User: The target is a response regulator from Flavobacterium, possibly a single domain of it.

Target sequence: MSNKRTCFLIDDDEDDREIFSLALGSADNCCSCITVKNGLEALNFINENPDFLPDFIFIDLNMPYMTGKECLEAIKQIPRFANVPAIIYTTSSYTRDAEDARELGAAHFLVKPSSIGALTSALTLILAGTPAVYYLNTATV

Starting nanobody, numbered sequentially: QVQLVESGGGLVQAGGSLRLSCAASGFISNALLLAWYRQAPGKEREWVAAILVRDNSIKYADSVKGRFTISRDNAKNTVYLQMNSLKPEDTAVYYCYVIKGNQYWGQGTQVTVSA

Backbone model:
């Protein structure tokens, strides 16, 4: 069995996609990242690639066309993705958004860290399967 | 299971109009997402228009905004795409897409826009 794992990042911000990819490479140099810029493109990518099954999905809440909560709900209705861990990865710290995402099936809620080092640390824990808690920020809920 | 059957495609001159229909075999009133995608020859499939059913919000790709209108008739379990001011770059196979407990695609209907 290959150790190579894939993260699927759905985020409309090009800089955040680049920072995520750099941090992911630092957390696990064998992990790859597929990025898309909105939820409707995510759904198309999933359909165009019937063998695609990522190990983790990261979803920004604030995206054009389809919010992250709508995107999460849609992806979770696709059977092969129902059990893939989905992490909300967002600048929003609103408790209602985090709890709505939990009810929709998110495994974790991560407010985008302010540094690449903090993001690398968070990704390391997620990839290791260590977090037992929904809220992942080291400083806040 | 939901089956989707598109109709209304055809050949039209630039500047013309077509209305696509997508008949669903089950209720669409409780779907999550109703959408149209298209795929031009040699291109990746792309989204065109969508209805997020829960709040009835409607979204369009920038390339079709102002020219295309997505709508639905829940009583007929049908999704529509009214396409106006058609351009040759709109030439594609158009696919109906529904998320309702699973994802469902239609077989597609060809739209060809001649210069």
């Amino acid at each position: 069995m290959s150790n190579k794992r894939t993260c699927f990042l759905i985020d409309d911000d090009e800089d955040d996609r680049e920072i995520f990819s750099l941090a992911l490479g630092s957390a696990d140099n064998c992990c790859s990242c597929i990025t898309v810029k909105n939820g409707l493109e995510a759904l198309n990518f999933i359909n165009e690639n019937p063998d695609f099954l990522p190990d983790f999905i990261f979803i920004d809440l604030n995206m054009p066309y389809m919010t992250g909560k709508e995107c999460l709900e849609a992806i979770k209705q696709i059977p092969r993705f129902a059990n893939v861990p989905a992490i909300i990865y967002t600048t929003s710290s609103y408790t209602r958004d985090a709890e709505d995402a939990r009810e929709l099936g998110a495994a974790h809620f991560l407010v985008k860290p302010s540094s690449i080092g903090a993001l690398t640390s968070a990704l390391t824990l997620i990839l290791a399967g260590t977090p037992a808690v929904y809220y992942l920020n080291t400083a806040t809920v | 299971q939901v089956q989707l059957v598109e109709s209304g495609g055809g050949l039209v001159q630039a500047g013309g109009s077509l209305r696509l229909s997508c008949a669903a075999s089950g209720f669409i009133s409780n779907a999550l997402l109703l959408a149209w995608y298209r795929q031009a020859p040699g291109k990746e499939r792309e989204w065109v228009a969508a209805i997020l059913v829960r709040d009835n919000s409607i979204k369009y790709a920038d390339s079709v905004k102002g020219r295309f209108t997505i709508s639905r008739d829940n009583a007929k379990n049908t999704v529509y795409l009214q396409m106006n001011s058609l351009k040759p770059e709109d030439t594609a196979v158009y696919y109906c897409y529904v998320i309702k407990g699973n994802q469902y695609w239609g077989q597609g209907t060809q739209v060809t826009v001649s210069a």

Reply: Every structure and outcome discussed here is a computational prediction, not a measurement.

User: The first candidate is I99L, in the binder's CDR3. Ile99 rests against the target's Leu43, Ala74 and Gln77. What happens?

Reply: The calculation strongly favors it, making it the current lead. Leu99 contacts only Ala74, but the binder's Gln103 gains a hydrogen bond to the target's Leu43 backbone. Moving the side chain's branch outward may let the loop settle better.

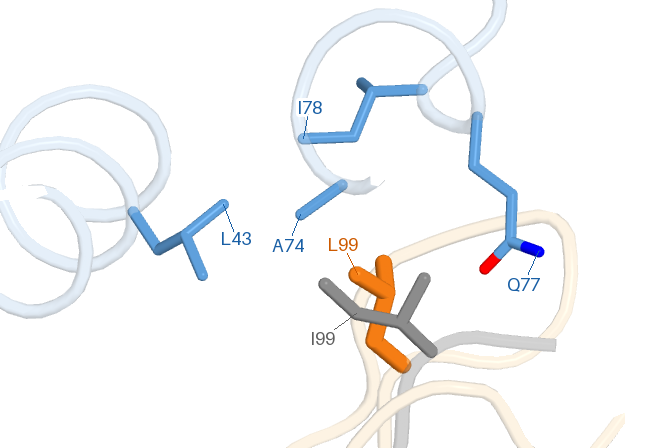
I99L beside target Leu43, Ala74, Gln77 and Ile78, with the old side chain gray, the new one orange and target residues blue. Here and below, any dashes link polar atoms that lie close in one sampled model; only those that persist from model to model count as bonds in the text.

User: What about S57R in CDR2, where Ser57 has no consistent target contact?

Reply: It underperforms badly in silico. Arg57 forms a salt bridge with the target's Glu70, so the contacts leave the loss unexplained.

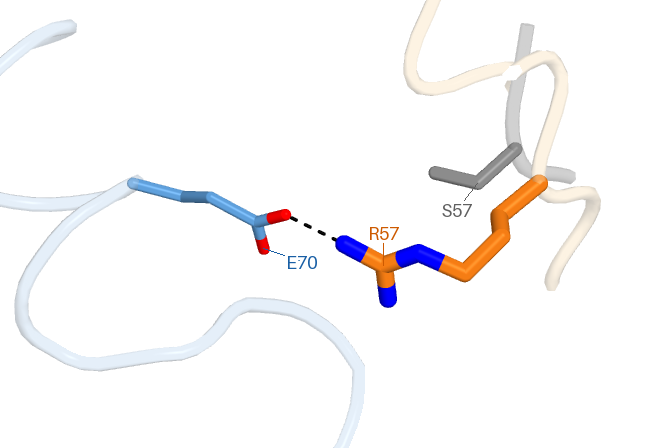
S57R with target Glu70.

User: And L52N? Leu52, also in CDR2, lies against the target's Glu70.

Reply: This is computed to be very unfavorable. No reliable binding arrangement emerges, perhaps because a polar amide cannot replace leucine's nonpolar surface.

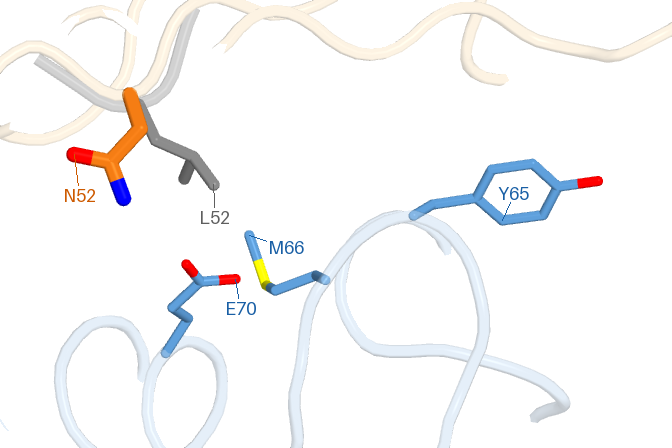
L52N overlaid on the earlier design's pose, near target Tyr65, Met66 and Glu70.

User: How does L99F fare, given Leu99's contact with the target's Ala74?

Reply: The calculation heavily disfavors it. The binder's placement becomes uncertain, and the aromatic ring may simply be too bulky here.

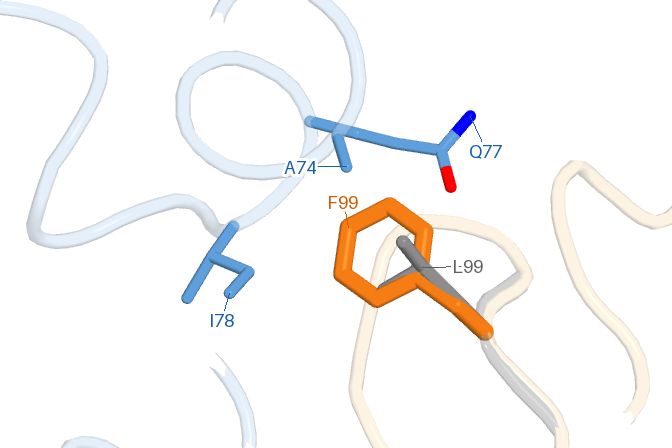
L99F overlaid on the earlier design's pose, near target Ala74, Gln77 and Ile78.

User: In CDR1, Leu32 touches the target's Glu73, Ala74 and Gln77. What does L32K do?

Reply: It underperforms by a wide margin in silico, with no dependable model of the complex. Although lysine could in principle pair with Glu73, leucine's nonpolar fit probably matters more.

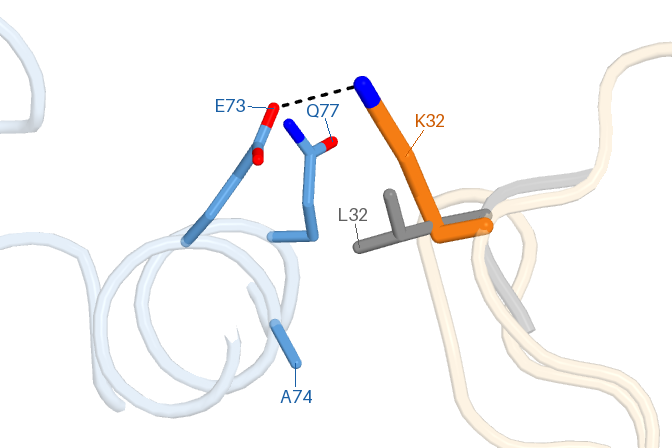
L32K with target Glu73, Ala74 and Gln77.

User: And L32R, replacing that same leucine?

Reply: Arginine is also strongly disfavored by the calculation. The docking is again uncertain, suggesting that long, positive side chains suit this spot poorly despite the acids nearby.

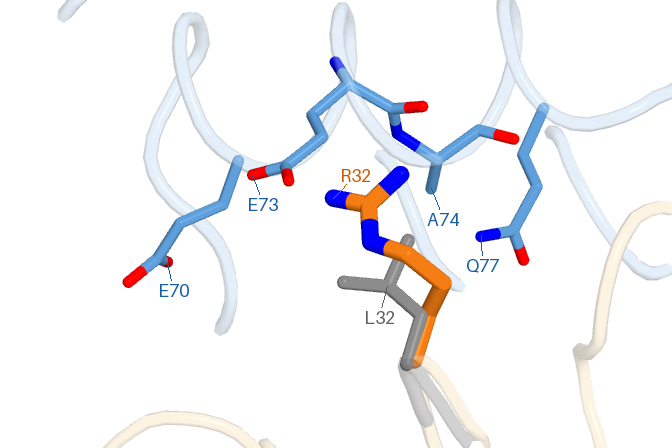
L32R overlaid on the earlier design's pose, near target Glu70, Glu73, Ala74 and Gln77.

User: Next door in CDR1, Leu33 contacts the target's Met66. What about L33I?

Reply: It outperforms the current lead in silico and replaces it. Ile33 only grazes the target's Leu43, Met66 and Ala74, so the contacts offer no clear reason for the gain.

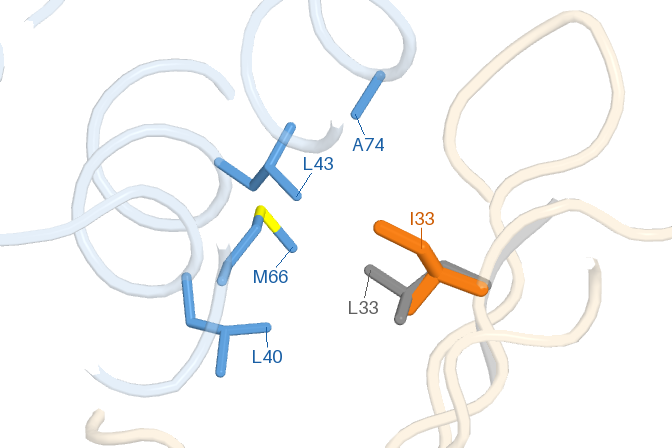
L33I with target Leu40, Leu43, Met66 and Ala74.

User: This candidate combines S57R and K59V in CDR2. Ser57 has no lasting contact, while Lys59 leans on the target's Tyr65. What is the result?

Reply: The pair is computed to be favorable, and both mutations join the current lead. Arg57 forms a salt bridge with Glu70 and a hydrogen bond to Tyr65's backbone, while Val59 keeps the Tyr65 contact. The binder's Leu52 shifts from Glu70 to the target's Met66, and framework Arg45 gains a hydrogen bond to the target's Asn44.

Removing the nearby positive lysine may help arginine settle. However, K59V is untested alone and position 33 has changed since the lone S57R, so neither mutation can take the credit.

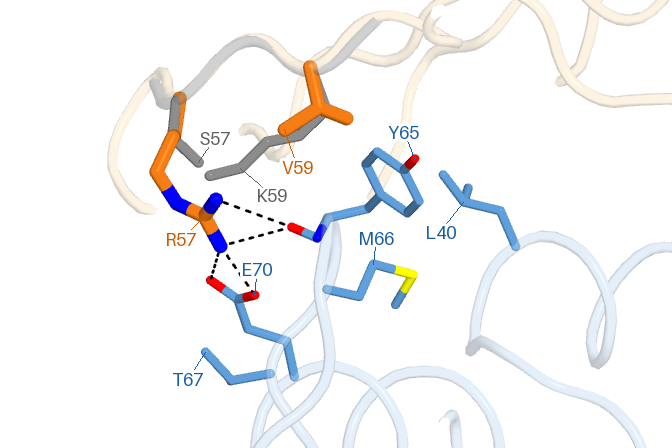
S57R and K59V with target Leu40, Tyr65, Met66, Thr67 and Glu70.

User: What if Leu99, against the target's Ala74, undergoes L99E?

Reply: The calculation disfavors that sharply. Glu99 still reaches Ala74, but the binder's Leu32 loses the target's Gln77. Putting a charge in largely nonpolar surroundings probably costs too much water contact.

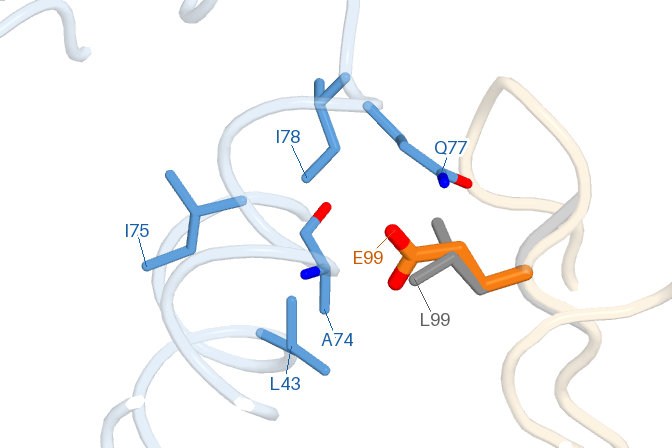
L99E with target Leu43, Ala74, Ile75, Gln77 and Ile78.

User: How about L99V with N102Q, both in CDR3? Leu99 meets the target's Ala74, and Asn102 its Pro79.

Reply: Together they are computed to be highly unfavorable. Val99 touches the target's Gln77 instead of Ala74, Gln102 stays on Pro79, and the binder's Gln103 loses its bond to the target's Leu43 backbone. That bond is also absent with Ile99, hinting that branching near the backbone fits poorly, though the two mutations cannot be separated.

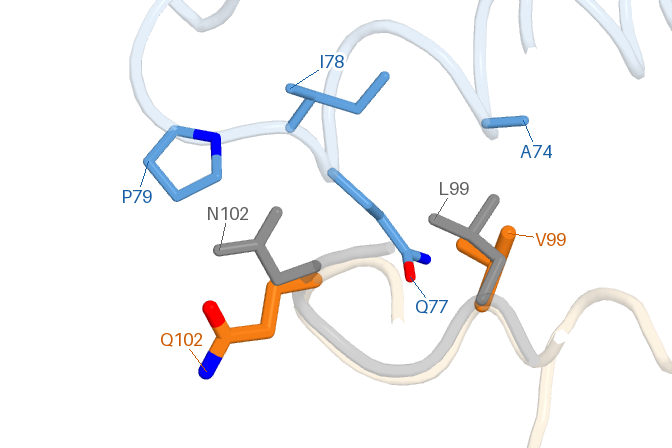
L99V and N102Q with target Ala74, Gln77, Ile78 and Pro79.

User: Leu52 now sits against the target's Met66. What does L52A do?

Reply: It underperforms in silico. Ala52 just brushes the target's Glu70, and Gln103 again loses its bond to Leu43, although the binder's Asp62 gains a hydrogen bond to the target's Tyr65. Alanine is probably too small to supply leucine's nonpolar contact.

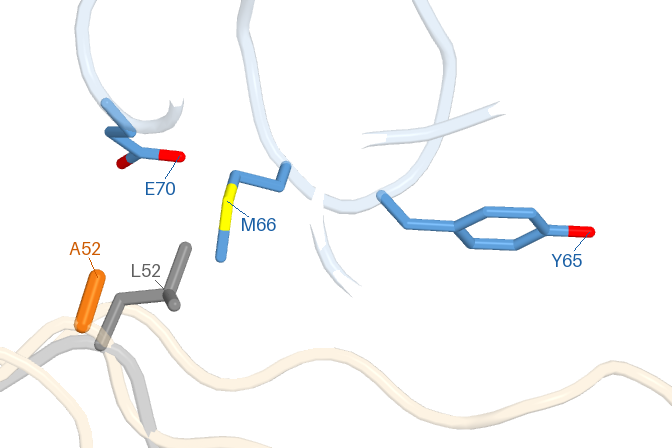
L52A with target Tyr65, Met66 and Glu70.

User: And L32I, where leucine spans the target's Glu73, Ala74 and Gln77?

Reply: The calculation disfavors it. Ile32 keeps only Gln77, which suggests that leucine's shape matters as well as its hydrophobicity.

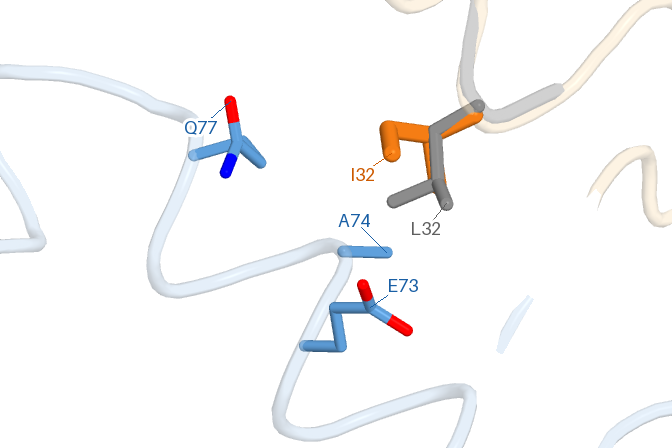
L32I with target Glu73, Ala74 and Gln77.

User: In the current lead, Ile33 contacts the target's Met66. What happens on reversing it with I33L?

Reply: The calculation finds essentially no difference, so Ile33 stays. Leu33 lightly touches the target's Leu40 and Leu43, and the binder's Leu52 regains contact with Glu70. Isoleucine's earlier advantage may depend on the surrounding residues.

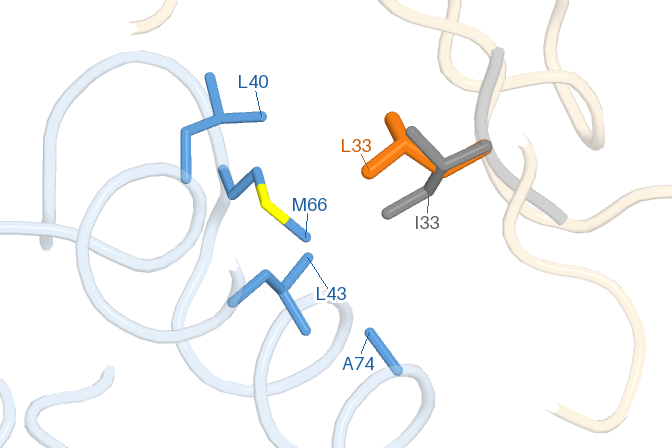
I33L with target Leu40, Leu43, Met66 and Ala74.

User: What about L32N, at the leucine touching the target's Glu73, Ala74 and Gln77?

Reply: It falls far short of the current lead in silico. Asn32 retains only Gln77, and the binder's Gly101 loses its backbone hydrogen bond to that residue, while Asp62 gains a bond to the target's Tyr65. A small polar group probably covers this helix poorly.

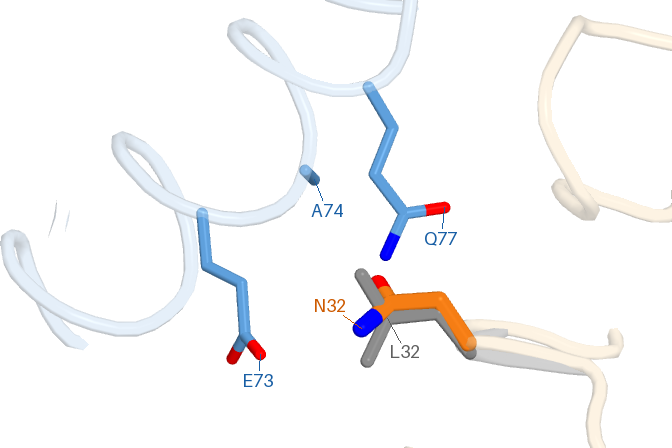
L32N with target Glu73, Ala74 and Gln77.

User: Arg57 pairs with the target's Glu70 and bonds to its Tyr65 backbone. How does R57E do?

Reply: The mutation is computed to be unfavorable. Both interactions vanish, and Glu57 places a negative charge near Glu70, where repulsion is likely.

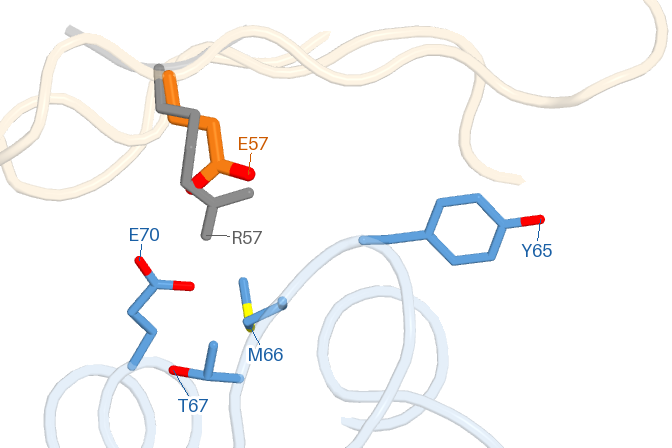
R57E with target Tyr65, Met66, Thr67 and Glu70.

User: And V59H, where valine rests on the target's Tyr65?

Reply: The calculation disfavors it by a large margin. His59 keeps that contact and hydrogen-bonds to Tyr65's backbone, but the binder's Arg57 loses its own bond there. Histidine may be displacing a more useful interaction.

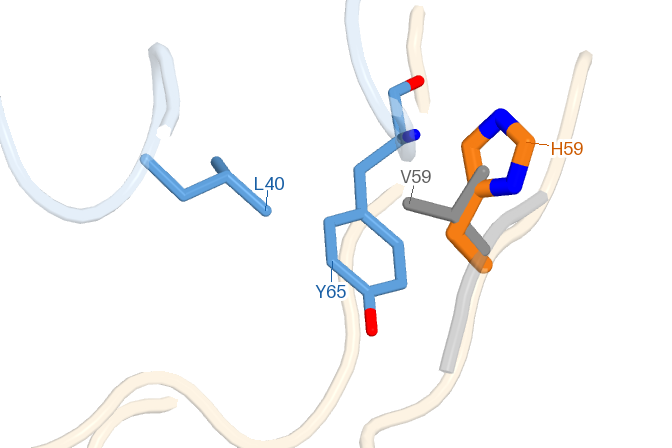
V59H with target Leu40 and Tyr65.

User: Which design is best overall, and what does this target want from a binder?

Reply: The best carries L33I, S57R, K59V and I99L. It far outperforms the start in silico, with a confidently predicted interface.

Final sequence: QVQLVESGGGLVQAGGSLRLSCAASGFISNALILAWYRQAPGKEREWVAAILVRDNRIVYADSVKGRFTISRDNAKNTVYLQMNSLKPEDTAVYYCYVLKGNQYWGQGTQVTVSA

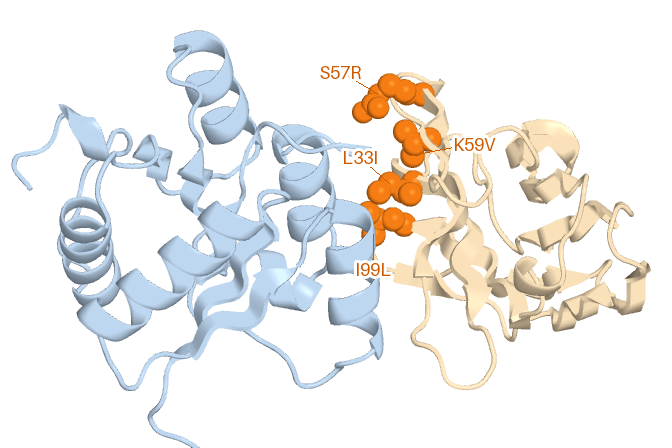
The final complex, with the target pale blue, the binder pale orange and side chains that differ from the start as orange spheres.

The predictions favor leucine at binder positions 32 and 99, against the target helix bearing Glu73, Ala74 and Gln77, and at 52, beside its Met66. Position 33 accepts isoleucine or leucine. Arg57 is favored in company with compact Val59, where it engages the target's Glu70 and Tyr65.

Unmutated binder residues supply the remaining modelled contacts, though their individual importance is untested. Framework Tyr37, Arg45, Trp47 and Trp105 meet the target's Leu40, Asn44, Asn47, Glu48 and Tyr65. The binder's Arg54 pairs with Glu73, while its Gly101 and Gln103 hydrogen-bond to the target's Gln77 and Leu43.

The predictions argue against charged or polar residues, or isoleucine, at 32; charge, aromatic bulk or isoleucine at 99; alanine or asparagine at 52; glutamate at 57; and histidine at 59. They tend to reward a well-fitting nonpolar shape, while a new salt bridge or hydrogen bond alone guarantees no gain.